# Designing a minibinder against ribosomal protein uL13

Target, large ribosomal subunit protein uL13 from Candidatus Woesearchaeota: MIIIDANNLVLGRLAARAAKLCLMGEKVSIINCEKAVISGNKKQLLEKWRVRLHLGQPRKGPLYYRAPAPFVRRAVRGMLPHKNARGREAFSRLRCFSSAPKGLEGKGVRIDRADVTKLPNLKYVRIGELCRLIGAKA

Starting binder, 66 residues: HDEFPPGISERMIKRIIRAIARLMGMDLSDEEVELIYMIIEIVLGYDPRKLSREQLERVLESYNSQ

A model of the two together, with the target as the first chain:
């Protein structure tokens, strides 16, 4: 089993690595999903995007995915061929945790290429903060 | 005219996102395409499969301006 500490890791790069490991047959646990990051300014991801895109009032989206662990898990799923048996088996090897469960705290490998310091402008938002903002506007 | 066929798949929308991005001079990674899809679906609350080409172009313009 491979434990990935998501703290300060860029979501897309983290998810791609996790998907690859799962496809290779590894069991993967991603801890501290709430501390993972995505590029962009906090509030621009919500209000300014809707206004600039002229999309009108949104439908009520999938609320389950508005929490850190499900959000990260969804990102990994999107990088797997989850509609076939190989992809479903790979996805079944993945566990995601918003924080660190007892016994996994302080454990986990880093992914240098995914580190937040590799962002060109260091503008980012944490997944935990994004999920709180989405939930507060629900 | 610019609407996609009913029943279009998530995989096809991601291909279209990548194609539009290339016309705009962006070579998006698989990771970036997935993130854009998730932002539309989960953060903005819209079904990406129901957006028009123009709406997807506006999403990509906003993404590129960061």
């Amino acid at each position: 089993m491979i434990i990935i500490d998501a703290n300060n890791l860029v979501l897309g790069r983290l998810a791609a690595r996790a998907a690859k490991l799962c496809l290779m047959g590894e069991k993967v646990s991603i801890i501290n999903c709430e501390k993972a990051v995505i590029s962009g300014n906090k509030k621009q991801l919500l209000e300014k995007w809707r206004v600039r895109l002229h999309l009108g009032q949104p439908r009520k989206g999938p609320l389950y995915y508005r929490a850190p662990a499900p959000f990260v898990r969804r990102a990994v799923r999107g990088m797997l061929p989850h509609k076939n048996a190989r992809g479903r088996e790979a996805f079944s090897r993945l566990r995601c945790f918003s924080s660190a469960p007892k016994g996994l705290e302080g454990k986990g490998v880093r992914i240098d290429r995914a580190d937040v310091t590799k962002l060109p402008n260091l503008k980012y938002v944490r997944i935990g903060e994004l999920c709180r903002l989405i939930g507060a506007k629900a | 005219h610019d609407e996609f066929p009913p029943g279009i798949s998530e995989r096809m929308i991601k291909r279209i996102i990548r194609a539009i991005a290339r016309l705009m001079g962006m070579d998006l990674s698989d990771e970036e395409v997935e993130l854009i899809y998730m932002i539309i679906e989960i953060v903005l609350g819209y079904d990406p499969r129901k957006l028009s080409r123009e709406q997807l172009e506006r999403v990509l313009e906003s993404y590129n301006s960061q």

The site is largely helical. The binder's helix 2 runs across target Ile38, Trp49, Phe71, Arg74 and Met79. Helix 1 approaches target Arg74 and Gly78, while helix 3 and the preceding loop meet the target loop around Leu55.

All structures and outcomes here are computed, and none has been confirmed by experiment. Each variant is built from and compared with the reference, the best design so far, and its changes carry forward only if it becomes the new reference.

## Y46Q and S62W

What follows from Y46Q in a binder loop and S62W in helix 3?

Result: The pair is predicted to be neutral, and the reference stands. Binder Tyr46 lies against target Leu55, Gln57 and Pro58 and hydrogen-bonds to Gly56; glutamine offers just a bond to the Gln57 backbone. The new tryptophan reaches target Gln44, Leu45 and Trp49, perhaps offsetting that loss.

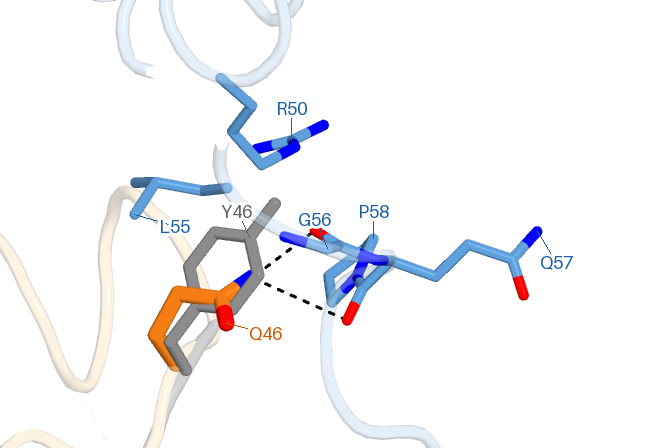
Y46Q near target Leu55, Gln57 and Pro58, with the old side chain gray, the new one orange and target residues blue. Only one of the repeated predictions is pictured each time, with dashes for its possible hydrogen bonds; the text goes by what most predictions agree on, which may be fewer bonds.

## Y37L and L51F

How does the binder fare with Y37L in helix 2 and L51F in a loop?

Result: It is predicted to bind worse. Binder Tyr37 only grazes target Arg74, and binder Leu51 has no lasting partner. The variant cannot be placed reliably, and these sparse contacts do not explain why.

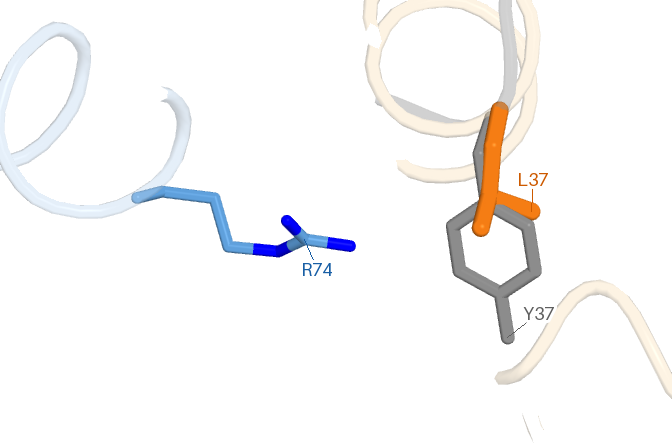
Y37L beside target Arg74.

## L35K and E41D

What do L35K and E41D do in helix 2?

Result: They are predicted to be deleterious, leaving the binding position uncertain. Lysine puts a charge where leucine meets the nonpolar target Ile38. Aspartate keeps the charge of binder Glu41 but may be too short for its salt bridge to target Arg74.

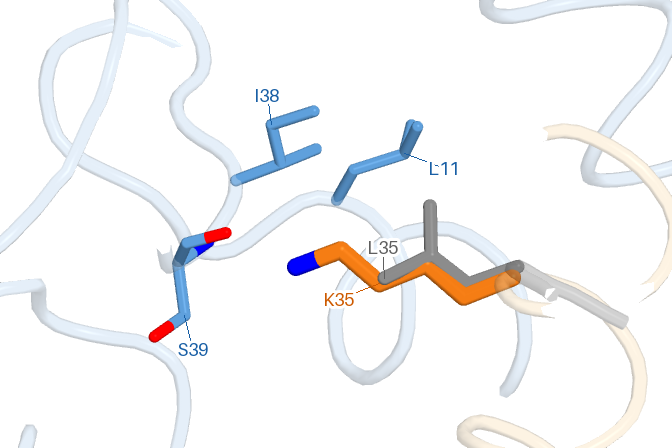
L35K laid onto the earlier design's pose, near target Leu11, Ile38 and Ser39.

## E34M and I39L

How does helix 2 respond to E34M and I39L?

Result: The variant is predicted to bind far better and becomes the reference. As the binder shifts, position 34 trades a salt bridge with target Arg74 and contact with Gly78 and Met79 for Leu11 and Gly12. Binder Leu39 nestles against target Leu46 and Trp49, whereas isoleucine merely brushes Leu45. Better burial of nonpolar surface, at either position, may explain the gain.

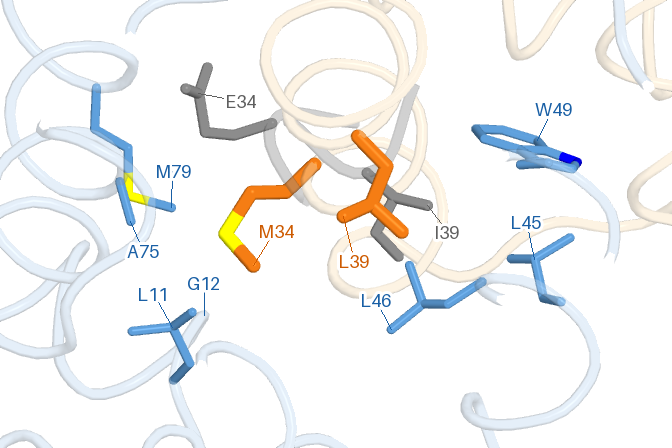
E34M and I39L among target Leu11, Gly12, Leu46 and Trp49.

## D2E, I42L and G45Q

What happens when I42L in helix 2 joins the loop changes D2E and G45Q?

Result: Far worse binding is predicted, with no dependable placement. Binder Ile42 fits against target Tyr65, Phe71 and Ile134, where leucine's different branching may fit poorly. Glutamine may crowd the target loop at Arg59 to Gly61, and lengthening binder Asp2 could disturb its salt bridge to target Arg73.

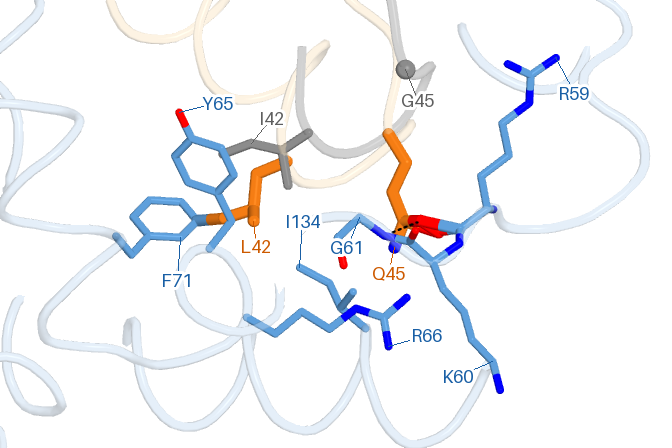
I42L and G45Q near target Arg59, Tyr65, Phe71 and Ile134.

## E3P and F4I

What comes of E3P and F4I in the binder's N-terminal loop?

Result: The pair is predicted to be deleterious. Binder Glu3 makes a backbone hydrogen bond to target Arg77, and the phenylalanine rests against target Arg77, Leu80, Gly87 and Arg88. Neither replacement holds a contact, suggesting that the tail loses a useful grip.

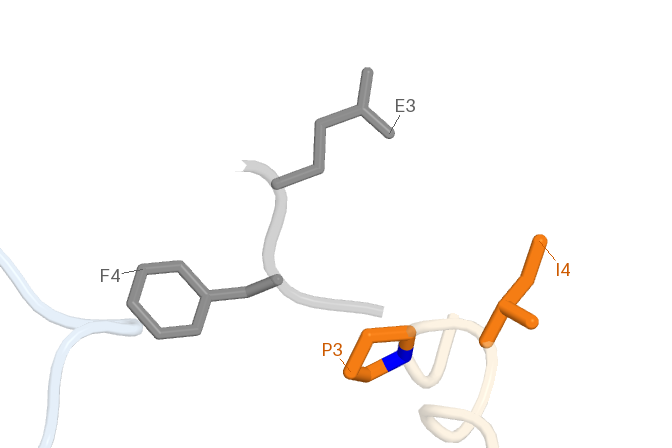
F4I and E3P, with the old binder laid onto the new pose.

## R18K, I42E and R58Q

How do R18K, I42E and R58Q, in helices 1, 2 and 3 respectively, affect binding?

Result: The variant is predicted to bind worse, and its position shifts. Binder Glu42 keeps target Tyr65 but loses Phe71, Ile134 and the backbone bond to Arg66, plausibly because a charge suits this nonpolar patch poorly. Binder position 58 lets go of target Leu55, while position 18 has no steady partner either way.

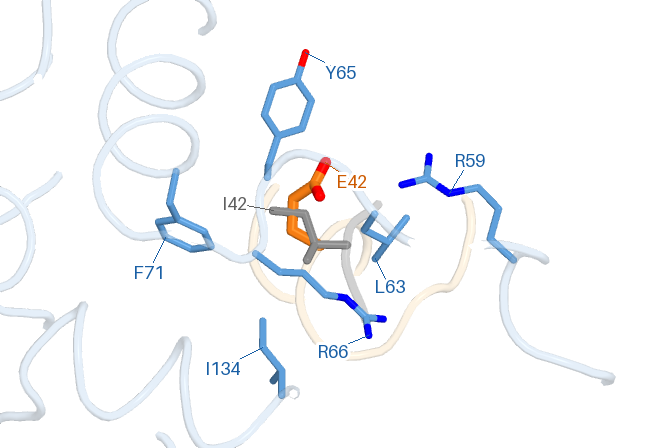
I42E near target Tyr65, Arg66, Phe71 and Ile134.

## M34N, R58Q and S62I

What about M34N in helix 2, with R58Q and S62I in helix 3?

Result: The set is predicted to be beneficial and makes the new reference. Position 34 leaves target Leu11 and Gly12 to hydrogen-bond with the Ala75 backbone and touch Gly78 and Met79. Binder Ile62 replaces serine's hydrogen bonds with packing across target Lys48, Trp49, Arg52 and Leu53. Either could drive the gain; binder Gln58, which gives up target Leu55 for only faint contact, seems less likely to.

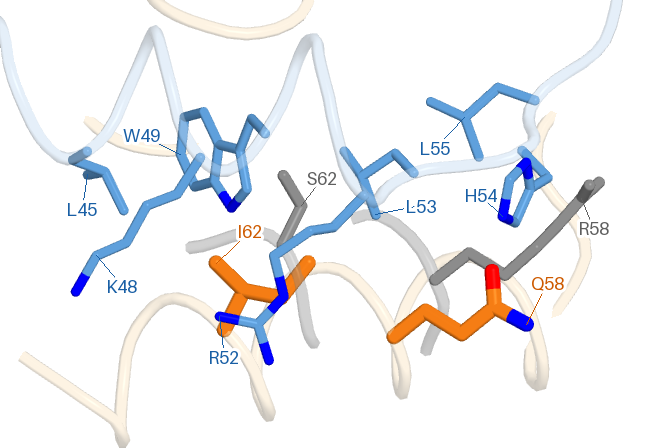
S62I and R58Q near target Lys48, Trp49, Arg52 and Leu53.

## R11I, L39H and E41L

What is the effect of R11I in helix 1 with L39H and E41L in helix 2?

Result: It is predicted to be strongly deleterious, and no reliable complex emerges. Leucine cannot form the salt bridge from binder Glu41 to target Arg74. Histidine brings polarity to a position facing target Lys42 and Trp49, and R11I removes the arginine lying against target His82. Any of these may contribute.

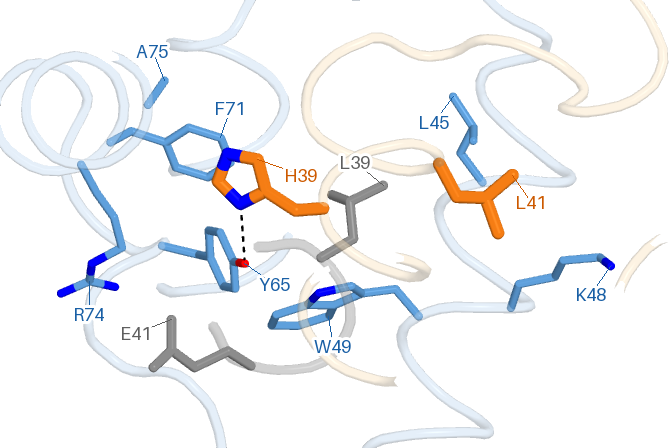
L39H and E41L near target Trp49, Phe71 and Arg74.

## I42S, L44Q and S65K

Where do I42S and L44Q in helix 2, plus S65K in helix 3, lead?

Result: The variant is predicted to bind far worse, with its placement unresolved. Binder Ile42 covers target Tyr65 and Phe71, and binder Leu44 covers target Leu46, Trp49 and Arg50. Polar replacements probably weaken both hydrophobic patches. Binder Ser65 only skims target Lys48 and Arg52, though these might repel a lysine.

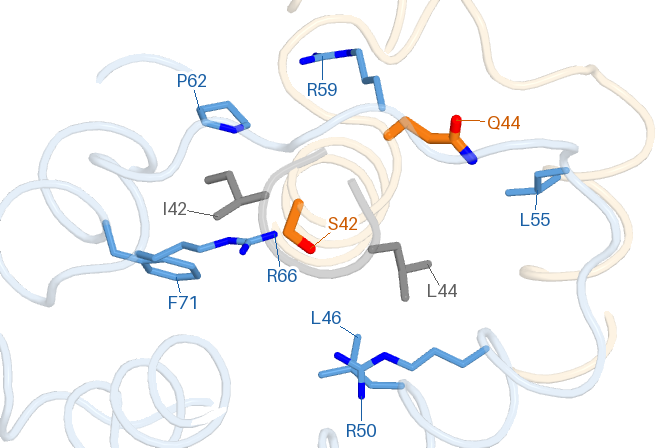
L44Q and I42S laid onto the earlier design's pose, near target Leu46, Arg50, Arg66 and Phe71.

## K14Y and M24R

How does helix 1 take K14Y and M24R?

Result: Better binding is predicted, and this variant becomes the reference. Binder Tyr14 exchanges lysine's bond to the target Gly78 backbone for packing there and a hydrogen bond to Arg74. Elsewhere, binder Glu10, Asn34 and Ile36 gain contacts with target Arg77, Arg74 and Trp49, respectively. Position 24 has no steady contact before or after, so the tyrosine is the likelier cause, though it is not tested alone.

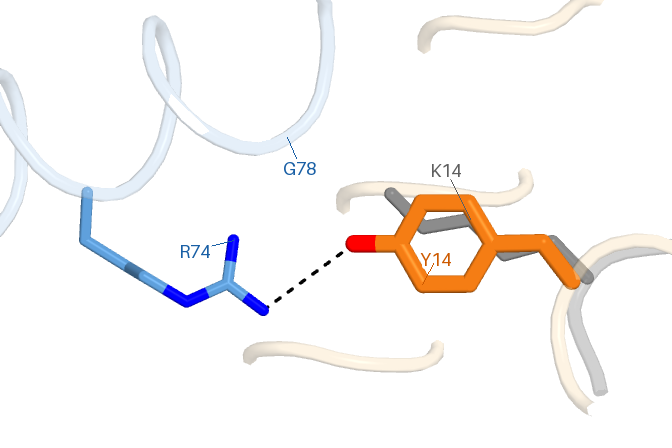
K14Y beside target Arg74 and Gly78.

## I36M and L39A

What do I36M and L39A bring to helix 2?

Result: They are predicted to be strongly deleterious. Binder Met36 loses target Trp49, and the small binder Ala39 touches target Leu46 in place of Lys42 and Trp49. Thinner coverage of the tryptophan ring is a plausible cause.

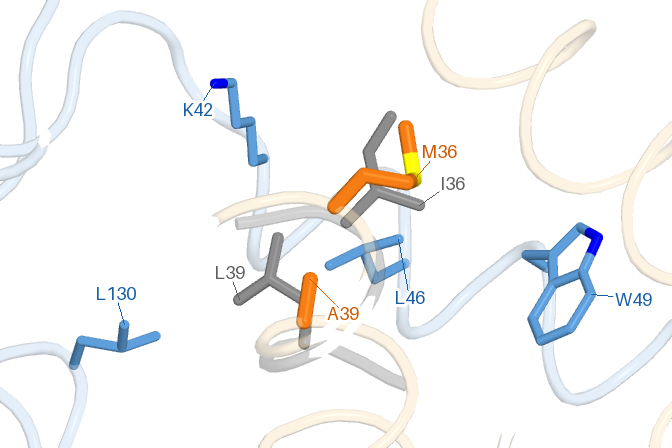
L39A and I36M near target Lys42, Leu46 and Trp49.

## N34H and Y63M

How does a variant with N34H in helix 2 and Y63M in helix 3 compare?

Result: It is predicted to bind far worse. Histidine bonds to the target Gly78 backbone but lacks asparagine's bonds to Arg74 and Ala75, and binder Tyr14 also loses its bond to target Arg74. Position 63 moves from target Leu45 and Trp49 to Lys42. Both regions may share the cost.

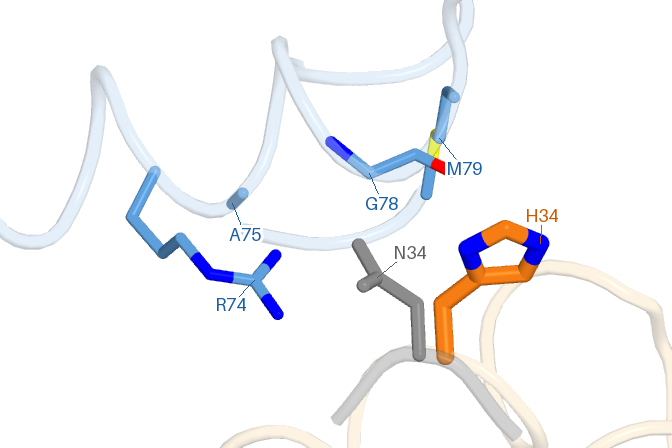
N34H among target Arg74, Ala75, Gly78 and Met79.

## Y14L, N34Y and Q66D

What follows from Y14L in helix 1, N34Y in helix 2 and Q66D at the C-terminus?

Result: A strongly deleterious effect is predicted. Binder Leu14 makes no lasting contact, and the bulky binder Tyr34 retains only target Gly78. Neither position now hydrogen-bonds to target Arg74, which probably matters. The terminal aspartate also drops glutamine's contact with target Leu45.

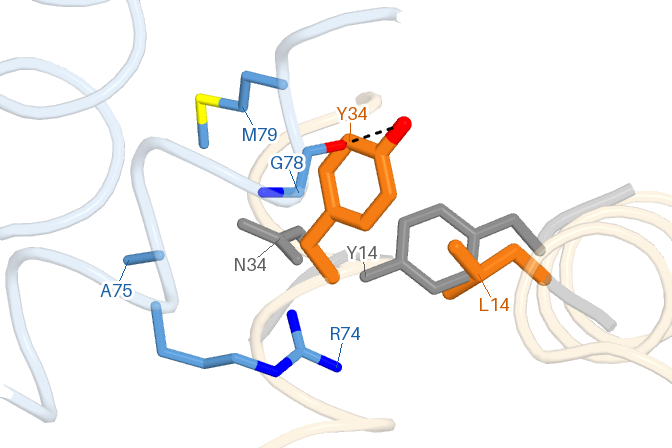
N34Y and Y14L near target Arg74, Ala75, Gly78 and Met79.

## L35F, Y63F and Q66L

What happens with L35F in helix 2, Y63F in helix 3 and the terminal Q66L?

Result: The design is predicted to bind far worse. Binder Phe35 adds target Lys42 to its Ile38 contact, and binder Leu66 adds target Gln44 to Leu45. However, binder positions 63 and 36 lose target Trp49, and binder Leu39 loses target Lys42. The new contacts may displace more useful ones.

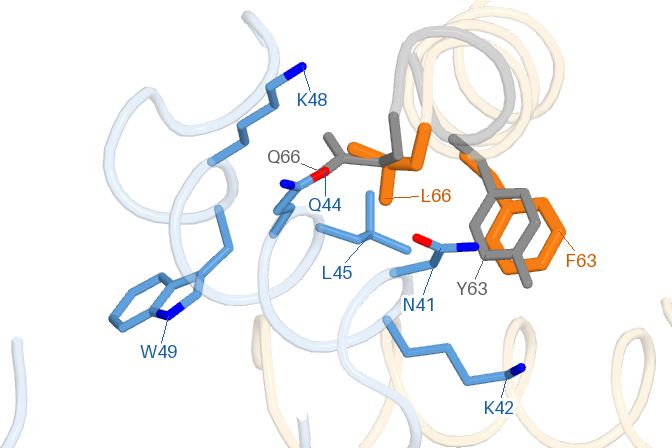
Q66L and Y63F near target Gln44, Leu45 and Trp49.

## M38Y, Q58F and Y63W

How do M38Y in helix 2 and Q58F and Y63W in helix 3 fare?

Result: Together they are predicted to be strongly deleterious. The larger rings keep the old partners and add target Leu11, Arg52 and Lys42, respectively. Meanwhile, binder Ile36, Glu41 and Gln55 part from target Trp49, Pro62 and Leu55. Crowding is possible, but the contacts do not clearly explain so large a loss.

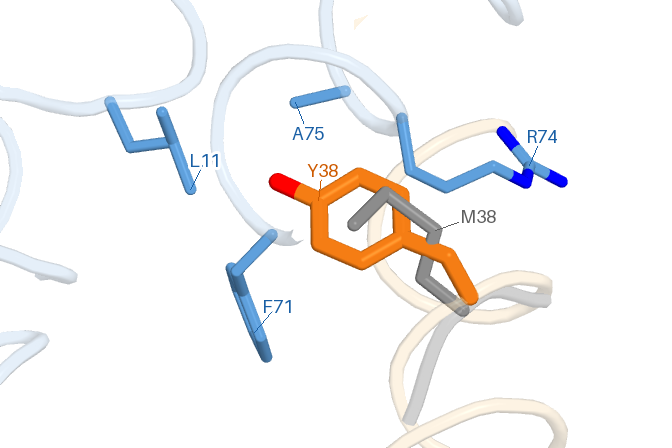
M38Y among target Leu11, Phe71, Arg74 and Ala75.

## Y14F and Y63M

What is the effect of Y14F in helix 1 with Y63M in helix 3?

Result: Worse binding is predicted. Lacking the hydroxyl, binder Phe14 cannot hydrogen-bond to target Arg74 and scarcely reaches Gly78. Binder Met63 loses target Trp49 and only brushes Leu45. Both tyrosines look useful, although their contributions are not separated.

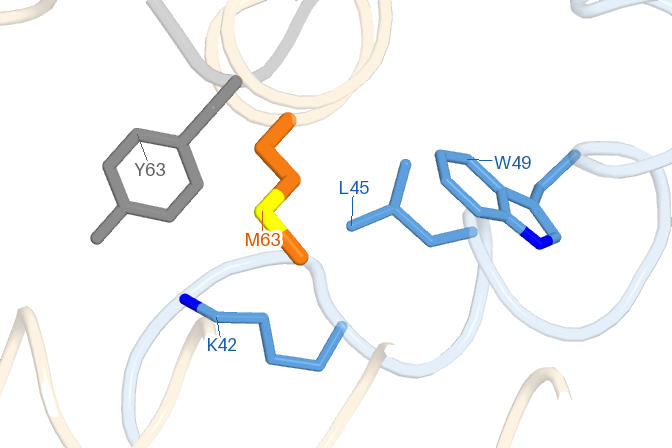
Y63M near target Lys42, Leu45 and Trp49.

## The final design

The best design overall is the reference reached with K14Y and M24R: HDEFPPGISERMIYRIIRAIARLRGMDLSDEEVNLIYMLIEIVLGYDPRKLSREQLEQVLEIYNSQ

Relative to the start, it carries K14Y, M24R, E34N (by way of methionine), I39L, R58Q and S62I. It is predicted to bind far better, with a confidently modelled interface.

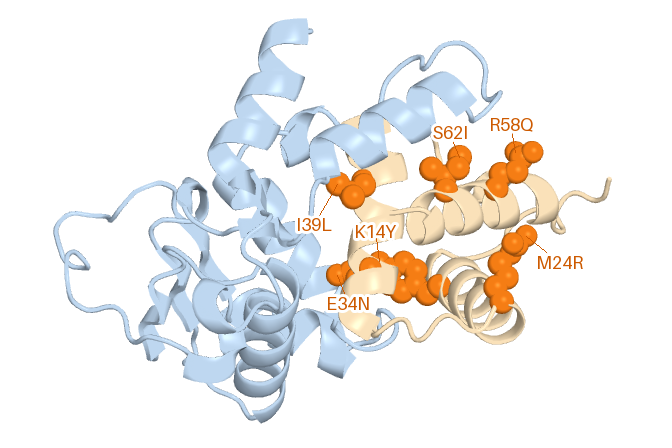
The final complex, with the target pale blue, the binder pale orange and side chains that differ from the start as orange spheres.

## What this target wants from a binder

Because changes come in groups, preferences at single positions are inferences. The predictions favor a closely fitted hydrophobic face on helix 2. Binder Leu35 meets target Ile38, and binder Met38 and Ile42 cover the patch around target Phe71. Target Trp49 is best enclosed by the binder's aliphatic Ile36, Leu39 and Leu44, joined by Ile62 and Tyr63 from helix 3.

Around target Arg74, the predictions favor polar partners: glutamates at binder positions 10 and 41 for salt bridges, with tyrosine at 14 and a compact asparagine at 34 for hydrogen bonds.

They disfavor variants with charged or polar residues at binder positions 35, 39, 42 or 44, rings at 34, 35 or 38, alanine at 39, or replacements for Tyr14 and Tyr63. Even conservative changes such as I42L and E41D appear in variants predicted to bind worse, and extra bulk can add local contacts while the overall prediction declines.